The target is an HNH endonuclease from Candidatus Woesebacteria, or possibly one domain of that protein. The binder is an 85-residue helical minibinder.

Target sequence: MPIVGEKKRKEYQRLYHLKTWNKRRSKHKFLKRKREQDLVKWLAEYKEGKCCEICGESYPKCLDFHHKDHKEKIGAVSDLVAKGYGRETILREIGKCLILCKNCHVKIHDK

Starting binder sequence: MSDLEIVKEAYERYKPYEAPFDEEQLEIMADEIMMGVGSNVEAFDRALEFKKELEEVKDDPEKREELKKKILDFAQEVIEELEAQ

Folding the sequences together gives this model.
């Protein structure tokens, strides 16, 4: 592998880097998508077995997280999931919340 | 994998490459480092800010290389903080 001068060495590194980047790009897209899907699935599984603390609604897709004290709110739990925060961060935020069904959640905010 | 393992692998992968990064390569590096800081809100928010800066430098190779160094310095700081714990 001949390396002659700085310009040739940089071009060789560029070509080698480009070749390895195609593999890196594919792996990155796969891992990023998997991480996003796993986080959404994890939150859905977290809601299983939970119920609205006011009315007892237990269907997971009907359940929201309502912050007890807005002063400690970093963000909505669903937004933290969408932005890709780690599970530990999301769990700490959930700990600041009551679990409410969508109907009860709307009624609380309407006051 | 732990946050330390994730950010350290990304740092070690990208630190030695001398060739300039294009916009996609820089974005991938930033994403991989961001995955290693998800348990620290301040660090994660700083990583999100780097991703916004990518839009500002996408057409300027010299500024992209400056941002690359800035992101790698950030990753090194995170590694040092995690290892000190």
């Amino acid at each position: 592998m001949p390396i002659v001068g700085e310009k040739k060495r940089k071009e060789y590194q560029r070509l080698y880097h480009l070749k390895t980047w195609n593999k890196r790009r594919s792996k990155h897209k796969f891992l990023k998508r998997k991480r996003e899907q796993d986080l959404v699935k994890w939150l859905a599984e977290y809601k299983e077995g939970k119920c609205c603390e006011i009315c007892g609604e237990s269907y997971p897709k009907c359940l929201d997280f309502h912050h007890k004290d807005h002063k400690e709110k970093i963000g909505a739990v669903s937004d933290l999931v969408a932005k890709g925060y780690g599970r530990e961060t999301i769990l700490r935020e959930i700990g600041k919340c009551l679990i409410l069904c969508k109907n009860c959640h709307v009624k609380i905010h309407d006051k | 994998m732990s946050d330390l393992e994730i950010v350290k692998e990304a740092y070690e992968r990208y630190k030695p490459y001398e060739a300039p990064f294009d916009e996609e390569q820089l974005e991938i590096m930033a994403d991989e480092i961001m995955m290693g800081v998800g348990s620290n809100v301040e660090a994660f928010d700083r990583a999100l800010e780097f991703k916004k800066e990518l839009e500002e430098v996408k057409d300027d190779p010299e500024k992209r290389e400056e941002l690359k160094k800035k992101i790698l310095d950030f990753a090194q700081e995170v590694i040092e903080e995690l290892e000190a714990q």

The site lies along the target's helical stretch from Arg9 to Arg35, rich in basic and aromatic side chains, and extends to Ile74 and the segment from Lys83 to Arg92. All structures and binding outcomes here are computed predictions, not measurements.

Each variant carries mutations in the binder and is compared with the incumbent, the best design so far. Residues belong to the binder unless identified as the target's.

## Variant 1

Tyr14 and Phe21 both pack against target Trp21, and Leu48 grazes target Tyr85. What do Y14F, F21Y and L48I do together?

Prediction: Affinity falls sharply, and no reliable pose emerges. Moving a hydroxyl between the two rings may disturb the packing around the tryptophan, or β-branched isoleucine may fit helix 3 poorly. The effects cannot be separated.

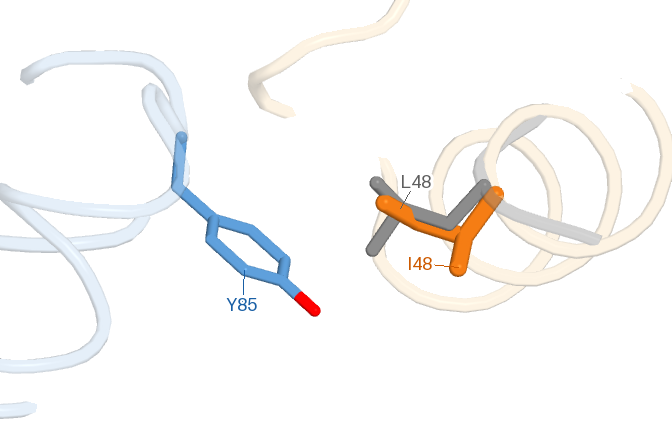
L48I near target Tyr85, overlaid on the earlier pose, with the old side chain gray, the new one orange and target residues blue. In every panel, a dashed line is a polar contact in that particular model; the description keeps to bonds found in a majority of the models.

## Variant 2

Ile28 rests on target Trp21, Arg25 and His28. Asp31 hydrogen-bonds to that histidine and pairs with target Lys32, while Glu32 pairs with target Arg24. How does the binder respond to I28A, D31L and E32A?

Prediction: The set is expected to hurt binding badly, and the binder cannot be placed with confidence. It probably loses too much, both a hydrophobic contact and two acids facing a basic helix.

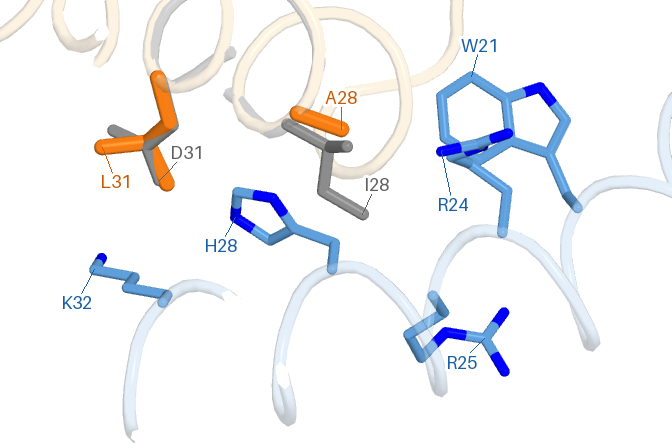
I28A and D31L overlaid on the earlier pose, with target Trp21, Arg24, Arg25, His28 and Lys32.

## Variant 3

Loop residue Phe21 lies against target Trp21, and Glu32 forms a salt bridge with target Arg24. What follows from F21G and E32D?

Prediction: Binding is predicted to diminish greatly, with no dependable pose. Glycine removes the ring and may loosen the loop, while aspartate keeps the charge but may lack the reach.

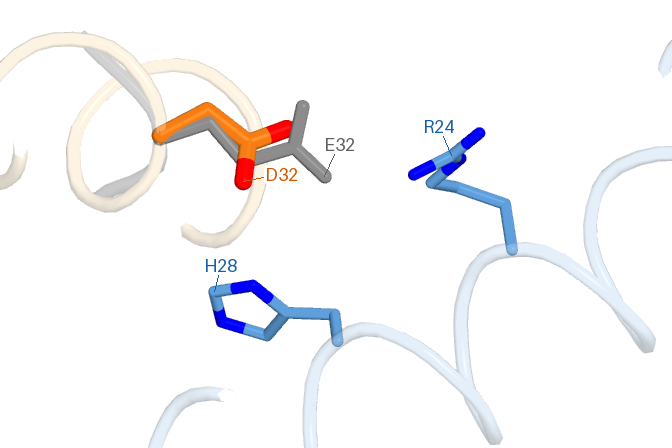
E32D overlaid on the earlier pose, beside target Arg24 and His28.

## Variant 4

Gln25 packs against target Trp21, close to the bridge between Glu32 and target Arg24. What happens with Q25W and E32Y?

Prediction: A steep fall in affinity is expected, and the binder's position is uncertain. Two large rings may crowd this face of helix 2, and tyrosine cannot supply the lost charge.

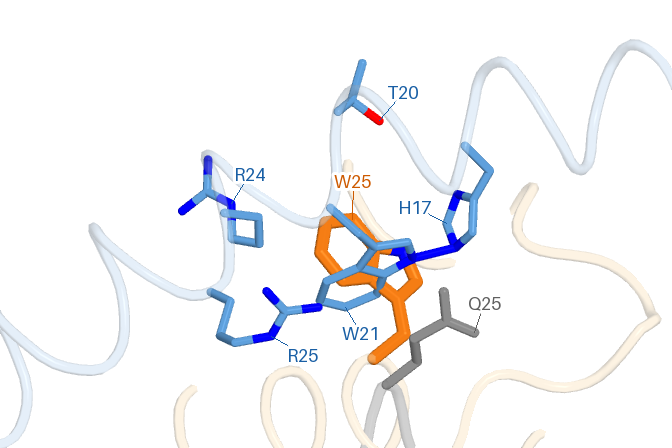
Q25W overlaid on the earlier pose, among target His17, Thr20, Trp21, Arg24 and Arg25.

## Variant 5

Glu18 pairs with target Arg9, Ala19 brushes target Arg14, and Gln25 touches target Trp21. How does the combination E18S, A19V and Q25H fare?

Prediction: It is predicted to diminish binding severely and yields no trustworthy pose. Serine cannot keep the salt bridge, which is one plausible cause. Another is that a ring fits poorly at position 25.

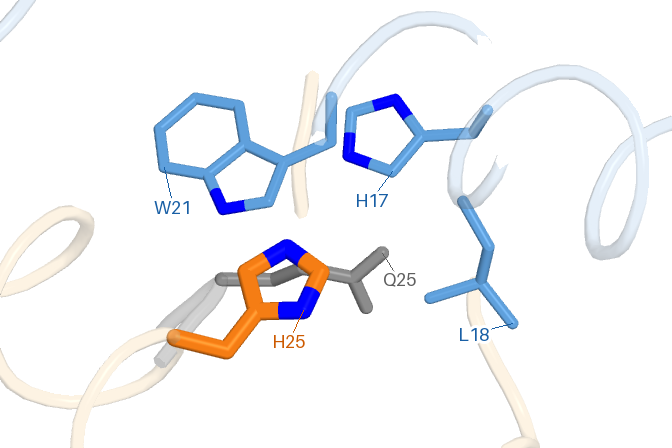
Q25H with target His17, Leu18 and Trp21.

## Variant 6

Arg13, in helix 1, packs against target Arg24, bringing two positive charges together. What is the effect of R13D?

Prediction: This mutation is predicted to boost binding, and the variant becomes the incumbent. Asp13 forms a salt bridge with target Lys27 and a backbone hydrogen bond with target Arg24. Replacing repulsion with attraction is the likely reason.

The pose also shifts. Asp3 now pairs with target Arg35, though it nears the like charge of target Glu88, and Ile6 meets target Leu31. Helix 2 gives up some packing on target Arg25 and the hydrogen bond from Asp31 to target His28.

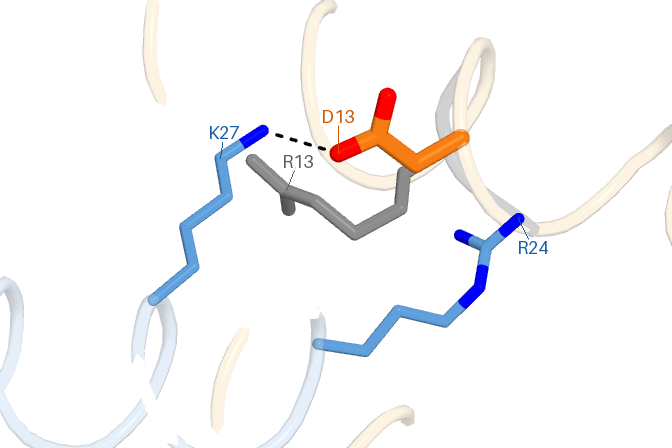
R13D with target Arg24 and Lys27, the old binder overlaid on the new pose.

## Variant 7

Glu24 pairs with target Arg25, Ile28 packs against target Trp21 and His28, and the backbone of Gly38 hydrogen-bonds to target Thr89. What comes of E24D, I28W and G38H?

Prediction: Predicted affinity falls a long way, and the binder docks differently. Asp24 pairs with target Arg35, Trp28 lies on target His28, Leu31, Lys32 and Arg35, and His38 meets target Arg14 and Leu18. The added bulk may not fit the earlier arrangement, and new contacts evidently need not mean a better design.

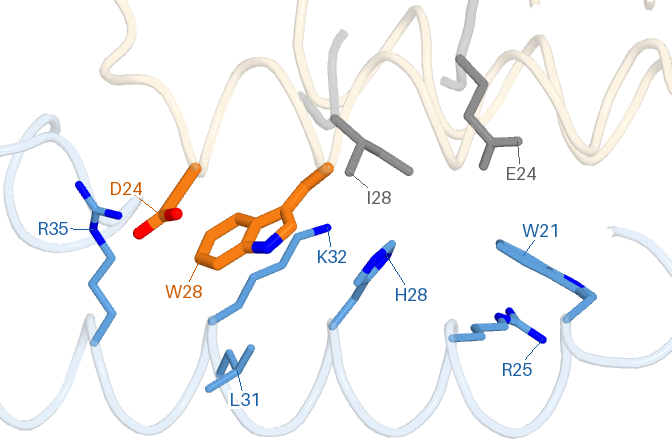
I28W and E24D with target Trp21, Arg25, His28, Leu31, Lys32 and Arg35.

## Variant 8

Tyr17 now packs against target Trp21, Asp31 only skims target His28 and Lys32, and Glu66 has no lasting target contact. What do Y17L, D31E and E66K bring?

Prediction: Together they are expected to help binding, and all three are carried forward. Leu17 packs against target Arg24, and Lys66 makes no steady contact. Glu31 packs on and hydrogen-bonds to target His28 and pairs with target Lys32. Its extra methylene plausibly recovers contacts that aspartate made before the pose shifted, although no single mutation can be credited.

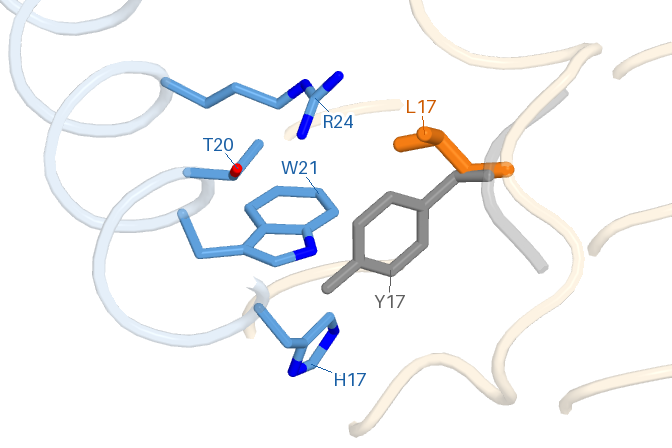
Y17L with target His17, Thr20, Trp21 and Arg24.

## Variant 9

Asp45, in helix 3, forms a salt bridge with target Arg92, while Ala75 has no regular target partner. How do D45E and A75M affect binding?

Prediction: Affinity is expected to stay about level, so the incumbent remains. Glu45 makes only a glancing contact with the arginine, and Met75 makes no steady contact. Helix 1 gains salt bridges to target Lys23 and Arg24 and loses one to target Lys27, so gains and losses may cancel.

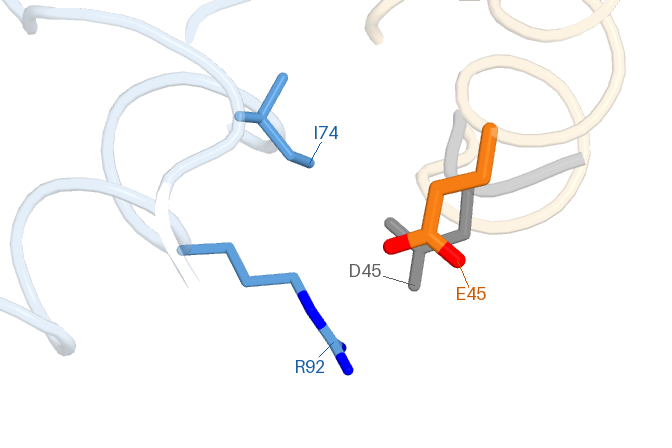
D45E with target Ile74 and Arg92.

## Variant 10

Ile28 packs against target Trp21 and His28, and Glu31 engages target His28 and Lys32. What is the result of I28P with E31R?

Prediction: The pair is expected to hurt binding greatly. The pose changes, and both new residues scarcely reach target His28. Proline probably disrupts helix 2, while arginine sets a positive charge against a basic surface.

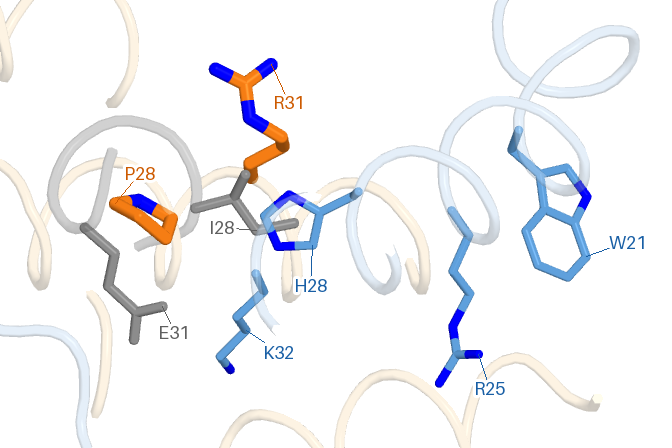
I28P and E31R with target Trp21, Arg25, His28 and Lys32.

## Variant 11

In helix 3, Val41 sits against target Glu88 and Arg92, and Leu48 against target Ile74. Where do V41A and L48N lead?

Prediction: Computed affinity falls markedly. Ala41 keeps only the arginine contact, and Asn48 just grazes target Ile74 and Tyr85. A smaller side chain and a polar one probably thin the hydrophobic packing at this end of the site.

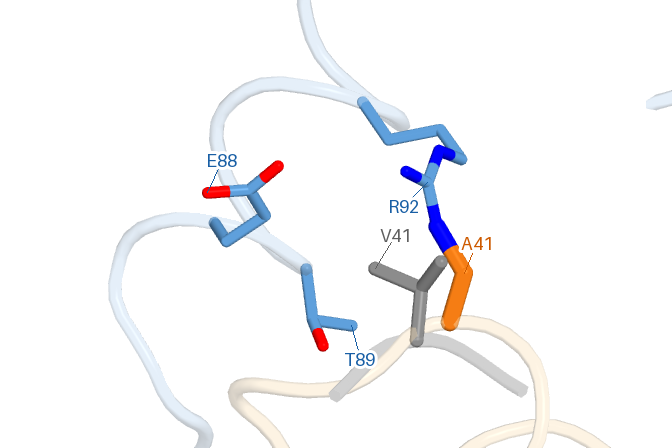
V41A with target Glu88, Thr89 and Arg92.

## Variant 12

Pro16, Asn40 and Gln85 lie outside the helices and have no steady target contacts. What do P16E, N40K and Q85A do?

Prediction: They are predicted to diminish binding substantially. None gains a steady partner, yet Glu24 loses its packing on target Arg25, Glu32 its hydrogen bond to target His28, and Met35 its packing on target Gly84. Local contacts do not explain this, though altered loop geometry might.

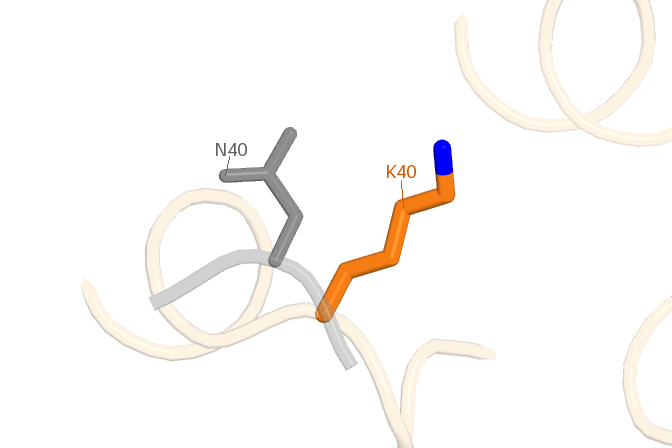
N40K, with no target residue near enough to draw.

## Variant 13

Arg64, in helix 4, makes no persistent contact with the target. How does R64W fare?

Prediction: Binding is expected to suffer, and the variant is set aside. Trp64 also lacks a steady contact. Elsewhere Ile28 gains packing, while Tyr14 leaves target Trp21 and hydrogen bonds to target His28 and Thr89 disappear. The effect seems indirect, and its cause is unclear.

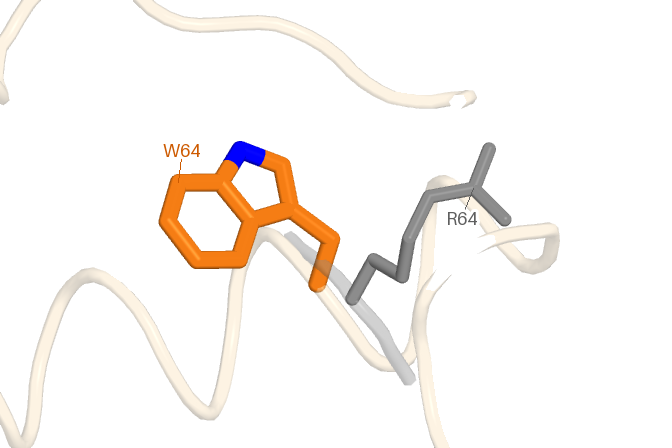
R64W, the old binder overlaid on the new pose, with no target residue in drawing range.

## Variant 14

Glu24 both packs against target Arg25 and forms a salt bridge with it. What does E24Q change?

Prediction: Modelled affinity falls. Gln24 hardly contacts the arginine, and further along the helix Glu31 and Glu32 lose polar links to target Lys32 and His28. Glutamine is nearly the same size as glutamate, so this single mutation suggests that the negative charge matters.

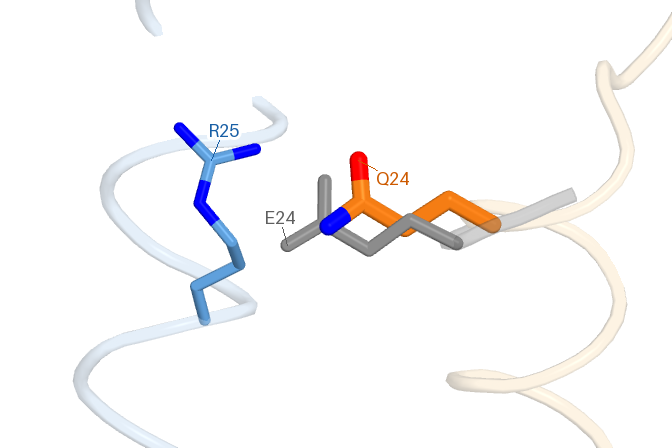
E24Q beside target Arg25.

## Variant 15

Glu31 and Glu32 each pack on and hydrogen-bond to target His28. The first also pairs with target Lys32, and the second touches target Leu31. What happens with E31L and E32G?

Prediction: A large fall in affinity is predicted, along with a different pose. Leu31 and Gly32 only brush the histidine. Neither side chain can form hydrogen bonds or salt bridges, and glycine may also destabilize the helix.

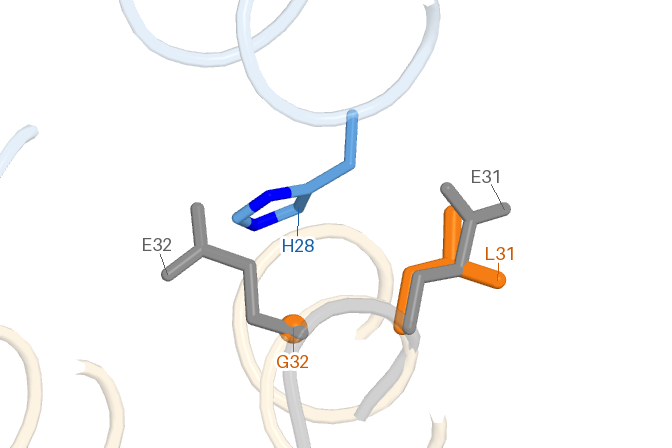
E31L and E32G near target His28, the old binder overlaid on the new pose.

## Variant 16

Ile6, in helix 1, packs against target Leu31 and Arg35. What is the effect of I6V?

Prediction: Binding is expected to be essentially unchanged, and the incumbent stays. Val6 keeps the leucine contact but not the arginine, while Met35 gains packing on target Lys32. The position seems to tolerate a slightly smaller hydrophobic side chain.

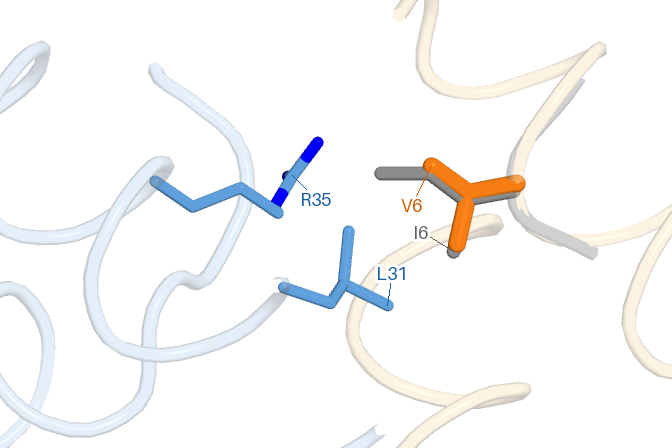
I6V with target Leu31 and Arg35.

## Variant 17

Neither Gly36, in helix 2, nor Phe50, in helix 3, has a steady target contact. What follows from G36W and F50L?

Prediction: Expected affinity rises, and this variant takes over as the incumbent. Neither new residue contacts the target consistently. Glu9, however, gains salt bridges with target Lys23 and Arg24 and packs against target Lys27, while Asp13 loses its bridge to that lysine and helix 2 sheds some packing. The mutations may adjust how the binder's helices sit together, but the contacts do not establish a cause.

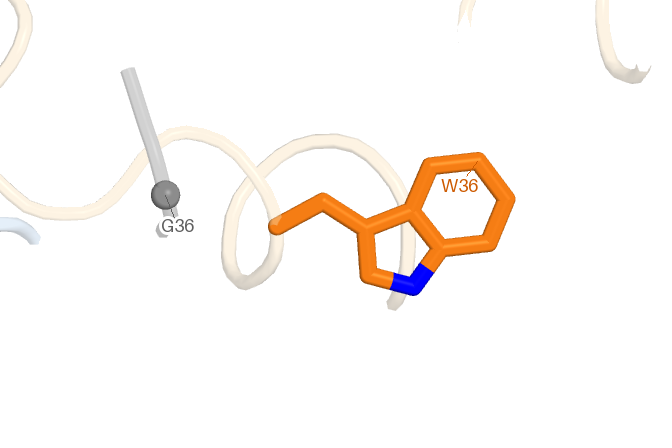
G36W, with no target residue close enough to show.

## Variant 18

Leu17 now nestles among target Tyr16, His17, Thr20 and Trp21. Glu32 pairs with target Arg24 and packs against target His28. What do L17R and E32R do?

Prediction: They are predicted to diminish binding sharply. In a changed pose, Arg17 hydrogen-bonds to the backbone of target Lys83 and lies on target Tyr85, while Arg32 retains only the histidine packing. The basic helix probably repels the added positive charges, and the leucine's aromatic niche is vacated.

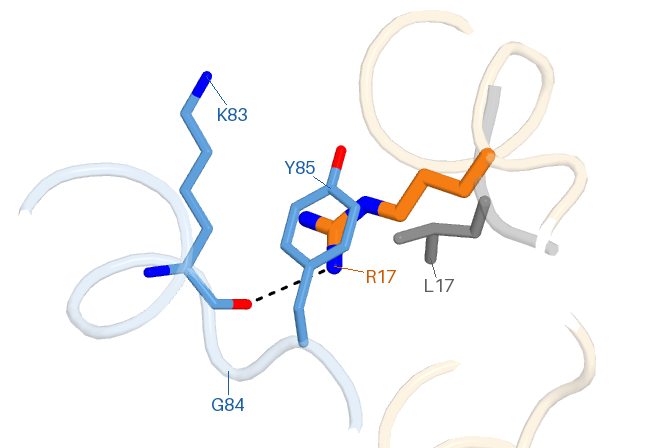
L17R with target Lys83, Gly84 and Tyr85, the old binder overlaid on the new pose.

## What the target wants

The best design is variant 17, which carries R13D, Y17L, D31E, G36W, F50L and E66K. It is predicted to bind far better than the starting design, and its interface is modelled with confidence.

Final binder sequence: MSDLEIVKEAYEDYKPLEAPFDEEQLEIMAEEIMMWVGSNVEAFDRALELKKELEEVKDDPEKREKLKKKILDFAQEVIEELEAQ

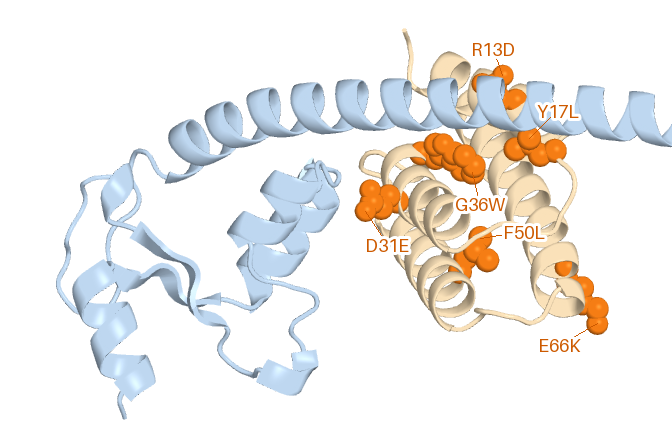
The final complex, with the target pale blue, the binder pale orange and side chains that differ from the start as orange spheres.

Above all, the predictions favor acids facing the target's basic helix. Glu9 and Asp13 pair with target Lys23 and Arg24, and Glu24 with target Arg25. Glu32 also pairs with target Arg24 and joins Glu31 against target His28. Single mutations support the acids at 13 and 24, whereas the evidence at 31 and 32 comes from combinations. Asp3, Glu18 and Asp45 add outlying bridges to target Arg35, Arg9 and Arg92.

They also favor close, mostly hydrophobic packing around target Trp21, supplied by Tyr14, Leu17, Phe21, Gln25, Ile28 and Met29. Ile6 and Met35 cover target Leu31, with valine tolerated at position 6. At the second patch, Met34, Val41 and Phe44 provide nonpolar contacts around target Tyr85 and Thr89.

The predictions weigh against positive charge opposite the basic helix and against neutralizing its acidic partners. Variants with rings at 25, a replacement for Ile28 or Glu32, or smaller and more polar residues at 41 and 48 all fare poorly, although always with several mutations at once. Positions without target contacts also need care, since changing them can move predicted affinity in either direction.